How can a small protein grip a surface where charged groups, which favor water, lie beside nonpolar side chains, which favor burial? This site on a Streptomyces thioredoxin family protein poses that problem across a strand, helices and loops.

Target sequence: MGTTDHRHVESLNSPGMIDLTELDTFYAVTQLERLSIWFFDADWCGPCRLVHVRYRNLAEHYGDQVLFYRVAVDDVPEICEALHVQQIPSTFAYRMGEALDWPWPGFSAATTQEDYQGWIDKHL

Starting minibinder, 77 residues: MISPMKIVGRFKKGNHTIIAIAYRAKKKGKIKYKIILVHARIENGKEEIYLMRIPESDSEEEILKKLKEIIEELEKQ

Folding the sequences together gives this model.
């Protein structure tokens, strides 16, 4: 297919967490066959730092098998209203346009790396 | 107040997947309707995503008609 009205190229081969910069990217990536995990945070959110570390470790572990996105809600101002995100931190998982039941949407001190990996491995 | 309108067509041709997404967004107080074409190719475990944005429209009918045309063209392939 040749050039159409407008063209924009994105690469999703990142070795770690990817910062979401545009809402269009969220709508595009959540439709993919590759599992994507979306971590919503903000600089003013104290607990978010700990959750962020957990997801960075997962991103390193899974490499290109799973896409891990960080959504800094102040950087994408329309996104929380569009997606009805009411709490920070929040985490959502998507594949093929469907929201999956990620069991740990917020902060949980008891959740382990093994817990996260068990869920993800089951959904690869 | 504005909810995304999401209409998706998915087409797989060999190692390529093409996804068409339509949605609405508020921009400078006005409602805009958009179509995004996502071209994903996975080969030997490598994935590249290619996004094409169709010019925005103020008309929901115009965007839905354009989306239908795009889907029909993809189905011919």
């Amino acid at each position: 297919m040749g050039t159409t009205d407008h063209r924009h190229v994105e690469s999703l081969n990142s070795p770690g967490m990817i910062d979401l910069t545009e809402l269009d990217t969220f709508y595009a990536v959540t439709q993919l066959e590759r599992l994507s995990i979306w971590f919503f945070d903000a600089d003013w959110c104290g607990p978010c730092r700990l959750v962020h570390v957990r997801y960075r470790n997962l991103a390193e572990h899974y490499g290109d098998q799973v896409l891990f996105y960080r959504v800094a809600v102040d950087d994408v101002p329309e996104i929380c209203e569009a997606l009805h995100v009411q709490q920070i931190p929040s985490t959502f998982a998507y594949r093929m346009g469907e929201a999956l039941d990620w069991p740990w949407p917020g902060f949980s001190a008891a959740t382990t790396q093994e817990d996260y990996q068990g869920w993800i491995d089951k959904h690869l | 107040m504005i909810s995304p309108m999401k209409i998706v067509g998915r087409f797989k041709k060999g190692n390529h997947t093409i996804i068409a997404i339509a949605y609405r967004a508020k921009k400078k107080g006005k409602i805009k309707y958009k179509i995004i074409l996502v071209h994903a190719r996975i080969e030997n475990g490598k994935e590249e995503i290619y996004l094409m944005r169709i010019p925005e429209s103020d008309s929901e009918e115009e965007i839905l008609k354009k989306l239908k045309e795009i889907i029909e063209e993809l189905e011919k392939q």

All structures and outcomes here come from computation rather than measurement. Each variant makes one replacement in the binder and is compared with the running best, initially the starting design.

## Tyr50Phe

Is Tyr50Phe harmful or helpful? Neither, the prediction suggests. On the binder's fourth strand, either ring rests against target Val9, so the hydroxyl seems dispensable.

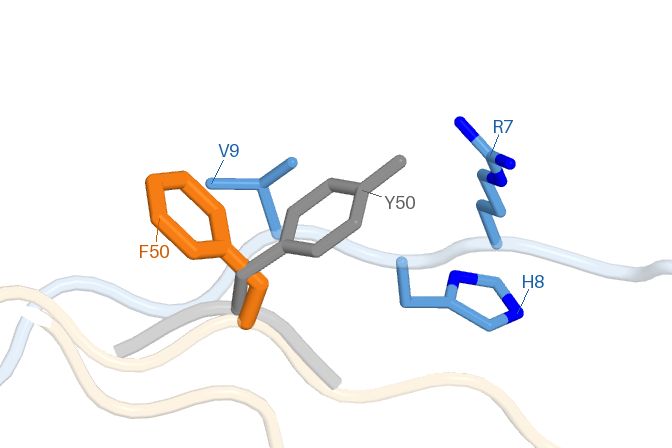
Tyr50Phe with target Arg7, His8 and Val9, showing the old side chain in gray, the new in orange and target residues in blue. In every panel, a dashed line is a polar contact in that particular model; only those that persist from model to model count as bonds in the text.

## Ile36Leu

Does Ile36Leu improve predicted affinity? No, it holds steady. Both isomers reach target Asp24 from the third strand. Contacts shift elsewhere, including a new backbone hydrogen bond between binder Glu47 and target Leu12, without net benefit.

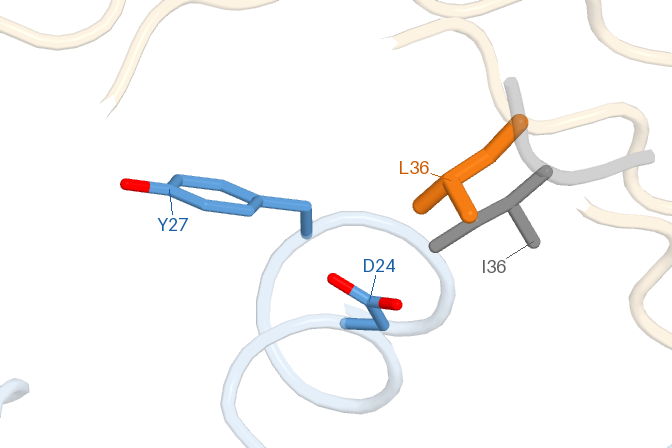
Ile36Leu with target Asp24 and Tyr27.

## Arg10Phe

If the binder carried Arg10Phe, would modelled binding strengthen? No, it would weaken. This first-strand arginine hydrogen-bonds to target Gln31 and lies against target Met96. The variant cannot be placed reliably, but phenylalanine's inability to supply that bond is a plausible cause.

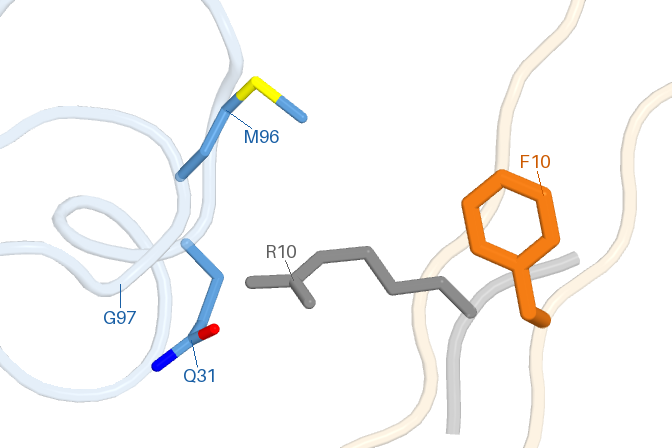
Arg10Phe with target Gln31, Met96 and Gly97.

## Arg53Pro

Should we expect Arg53Pro to bind worse than the running best? No, about the same. The fourth-strand arginine forms salt bridges with target Glu22 and Asp24 and a backbone hydrogen bond with target His6. Proline only grazes target Asp5 and His6. New contacts, from binder Lys46 and Glu48 to target Asn13 and Ser11 respectively, may compensate.

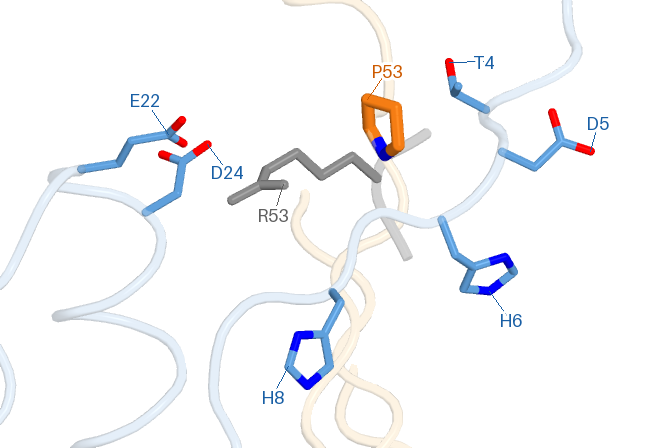
Arg53Pro with target Asp5, His6, Glu22 and Asp24.

## Tyr23Phe

Suppose Tyr23Phe were introduced: what would happen? Predicted binding would change little. The second-strand tyrosine contacts target Tyr27 and hydrogen-bonds to target Asp24. Phenylalanine keeps only packing against Asp24, while binder Val38 gains contact with target Leu32. The hydroxyl looks unnecessary, but the running best stays unchanged.

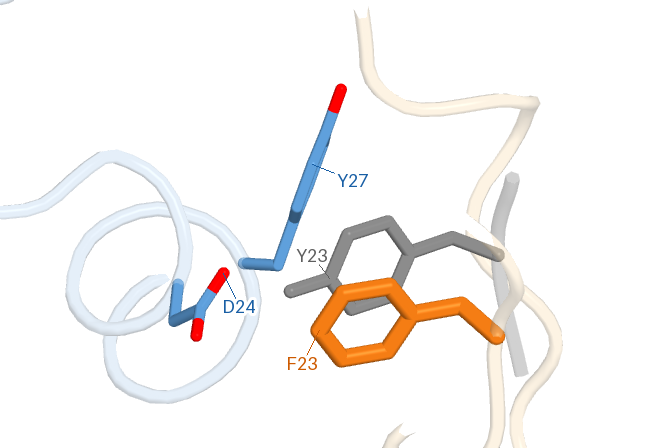
Tyr23Phe with target Asp24 and Tyr27.

## Arg10Pro

Does Arg10Pro help or harm? It is predicted to harm. Proline removes the side chain that meets target Gln31 and Met96 and, lacking a backbone NH, may also disturb the first strand. No dependable arrangement emerges to distinguish these explanations.

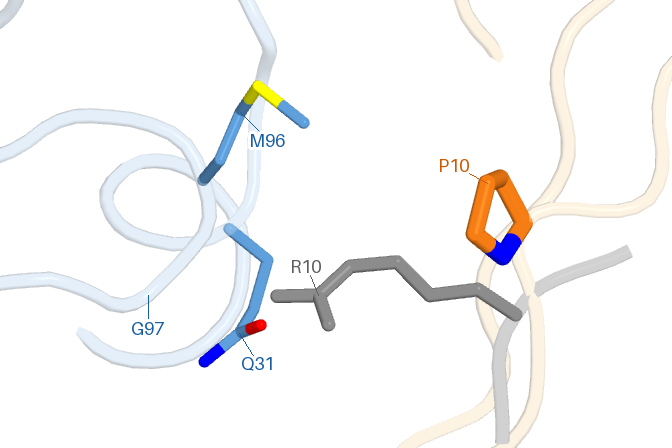
Arg10Pro with target Gln31, Met96 and Gly97.

## Ile21Val

Can you tell whether Ile21Val improves affinity? Computed affinity is steady. From the second strand, isoleucine sits against target Ala28 and Gln31, whereas the shorter valine just brushes target Tyr27 and Gln31. Close packing here apparently adds little.

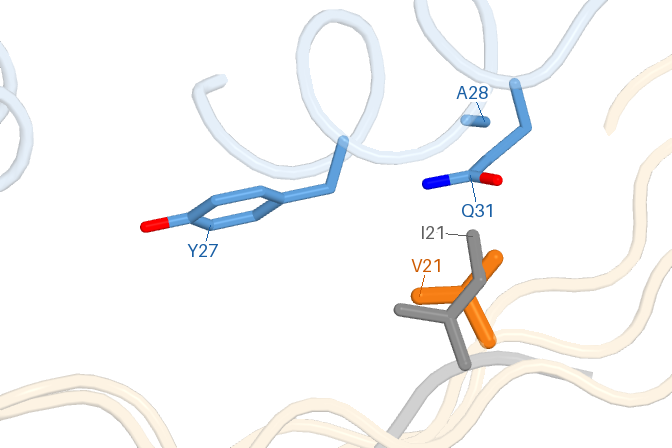
Ile21Val with target Tyr27, Ala28 and Gln31.

## Leu51Asn

Would Leu51Asn make binding stronger? No, it is predicted to weaken. This fourth-strand leucine pairs its backbone with target His8 and nestles against target Glu10 and Ala28. The variant's placement is uncertain, but a polar amide probably substitutes poorly for leucine's hydrocarbon surface.

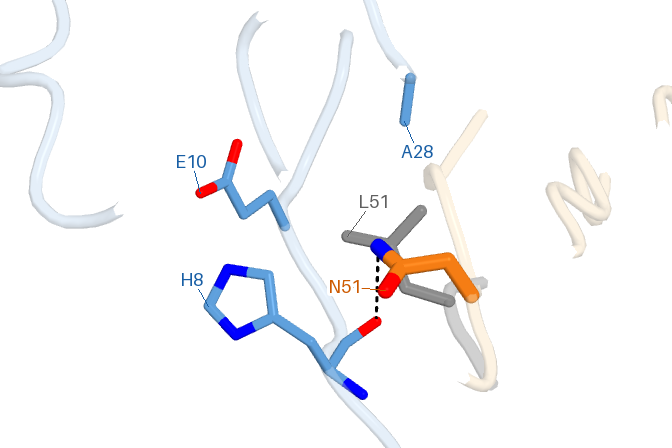
Leu51Asn with target His8, Glu10 and Ala28.

## Tyr23Gln

Should Tyr23Gln bind worse than the running best? Yes, according to the prediction. Glutamine can form hydrogen bonds but has no ring to lay against target Asp24 and Tyr27. Its contacts are unresolved, though the tolerance for phenylalanine suggests that the ring is what matters.

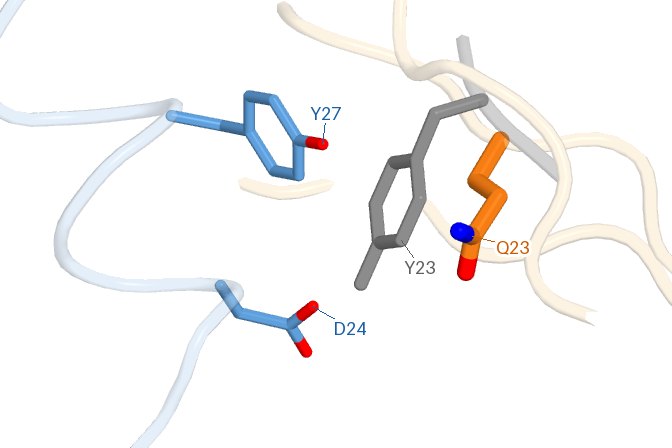
Tyr23Gln with target Asp24 and Tyr27.

## Glu73Ile

What would Glu73Ile do to modelled binding? Very little. On the binder's helix, glutamate only skims target Met1, and isoleucine finds no lasting partner. The position seems too peripheral to matter much.

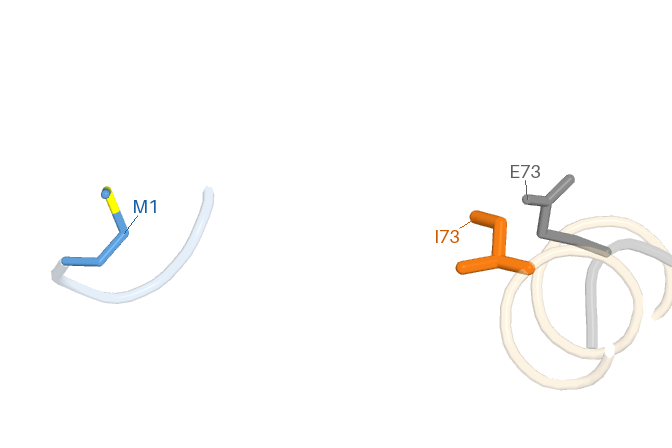
Glu73Ile with target Met1.

## Glu48Gly

Is Glu48Gly harmful or helpful? Apparently neither, as modelled. Although it lies on the fourth strand, neither residue contacts the target consistently, which may explain why the side chain is expendable.

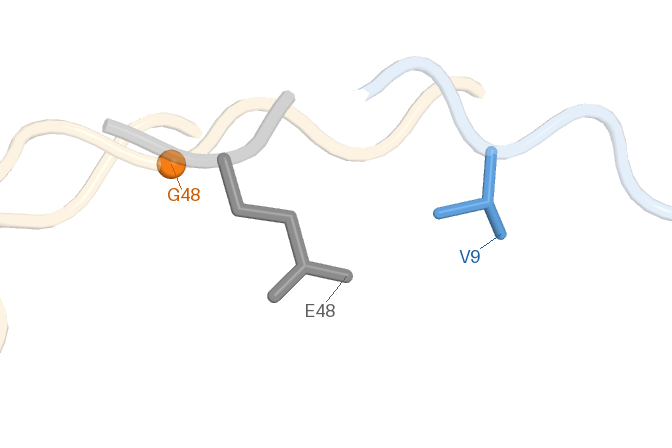
Glu48Gly with target Val9.

## Leu51Ser

Does Leu51Ser improve affinity? No, predicted affinity drops sharply. No trustworthy complex emerges, but small, polar serine presumably forfeits leucine's packing against target Glu10 and Ala28. Together with asparagine, it points to a need for nonpolar bulk.

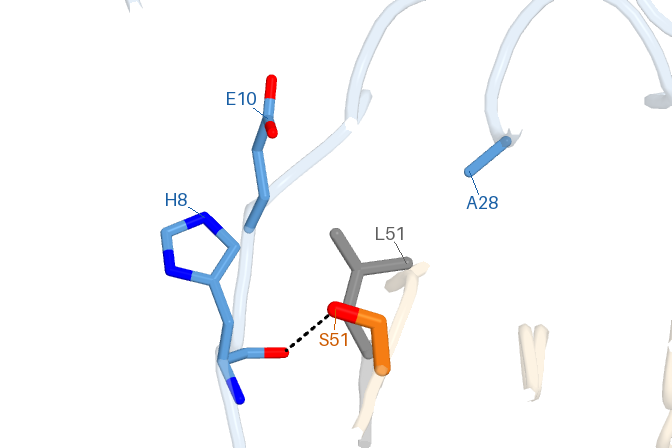
Leu51Ser with target His8, Glu10 and Ala28.

## Val38Glu

If the binder carried Val38Glu, would it hold more tightly? No, computed binding would be far weaker. The third-strand valine meets the methyl group of target Ala28. Glutamate's position is uncertain, but burying a charge against that nonpolar surface would likely be costly.

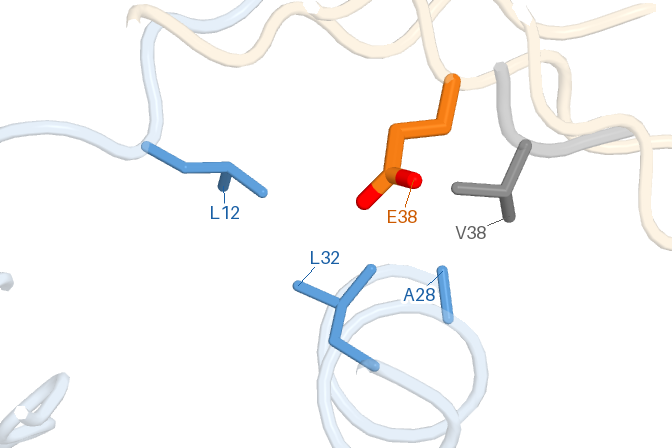
Val38Glu with target Leu12, Ala28 and Leu32.

## Ile49Ala

Should Ile49Ala bind worse than the running best? No, it is predicted to bind far better, and it is carried forward. Like isoleucine, this fourth-strand alanine touches target Leu12 and Leu32, but it adds backbone hydrogen bonds with target Leu12 and Asn13. The smaller side chain may let the binder's strand settle closer. Elsewhere, binder Lys6 gains contact with target Tyr27, and binder Glu47 hydrogen-bonds to the backbone of target Glu33.

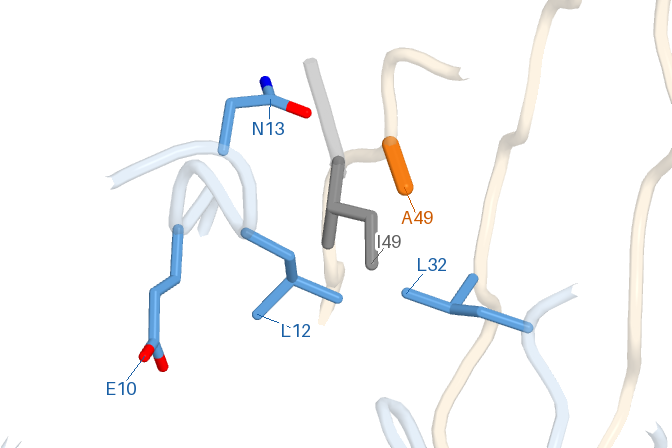
Ile49Ala with target Glu10, Leu12, Asn13 and Leu32.

## Arg53Ile

Suppose Arg53Ile were added: what would happen? Predicted binding would weaken. In the new running best, arginine forms salt bridges with target Glu10 and Asp24 and a hydrogen bond with target Thr25. Isoleucine loses these, though it still touches Asp24 and gains a backbone bond with target His8. Since proline is tolerated in the starting design, the value of this charge may depend on how the binder sits.

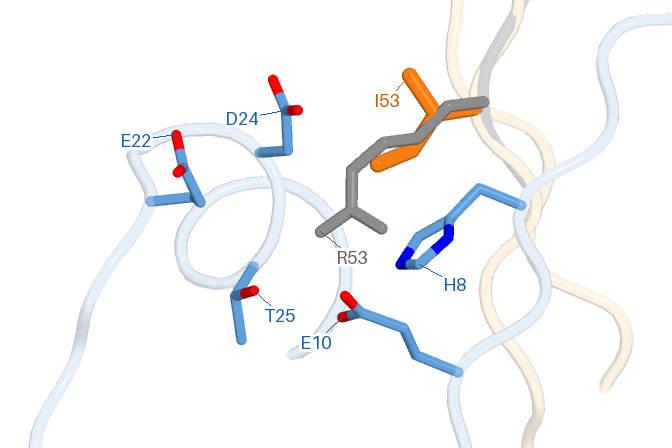
Arg53Ile with target His8, Glu10, Asp24 and Thr25.

## Tyr23Phe revisited

With Ala49 in the binder, is Tyr23Phe harmful or helpful? Helpful, the prediction says, and this variant becomes the running best. Both rings lie against target Leu23, Asp24 and Tyr27, although phenylalanine gives up a hydrogen bond to the Asp24 backbone. Perhaps the ring is now more enclosed, so stripping water from the hydroxyl costs more than its bond repays. The contacts alone do not explain the gain.

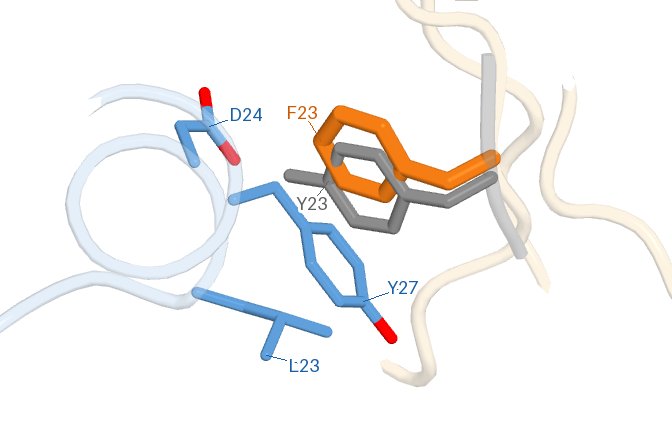
Tyr23Phe with target Leu23, Asp24 and Tyr27.

## Lys6Pro

Does Lys6Pro improve predicted affinity? No, it stays level, and the replacement is not kept. Either residue on the first strand leans against target Tyr27, suggesting that this contact needs hydrocarbon surface more than charge.

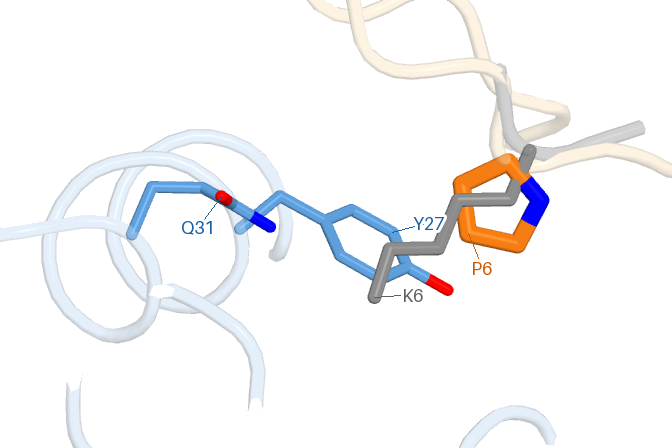
Lys6Pro with target Tyr27 and Gln31.

## What the target favors

The overall best is Tyr23Phe + Ile49Ala, with a confidently modelled interface and far better predicted binding than the start.

Final sequence: MISPMKIVGRFKKGNHTIIAIAFRAKKKGKIKYKIILVHARIENGKEEAYLMRIPESDSEEEILKKLKEIIEELEKQ

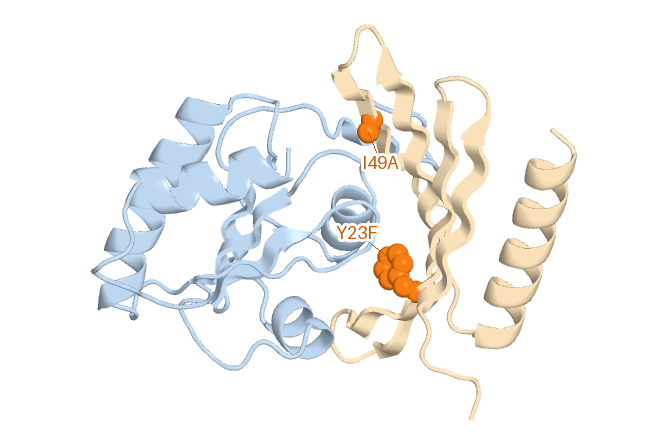
The final complex, with the target pale blue, the binder pale orange and the side chains from Tyr23Phe + Ile49Ala as orange spheres.

The predictions favor a binder whose fourth strand pairs with the target's backbone at Glu10 and Leu12. On the binder, that means a small alanine at 49 and a bulky nonpolar leucine at 51, supported by nonpolar Val38 and an aromatic ring at 23, preferably phenylalanine once Ala49 is present. Around this core, they favor binder Arg10 hydrogen-bonding to target Gln31, and binder Arg53 facing the target's acidic Glu10, Glu22 and Asp24.

They disfavor smaller polar residues at binder position 51, glutamate at 38, glutamine at 23, phenylalanine or proline at 10, and isoleucine at 53 alongside Ala49. They also suggest retesting neutral replacements whenever the interface shifts.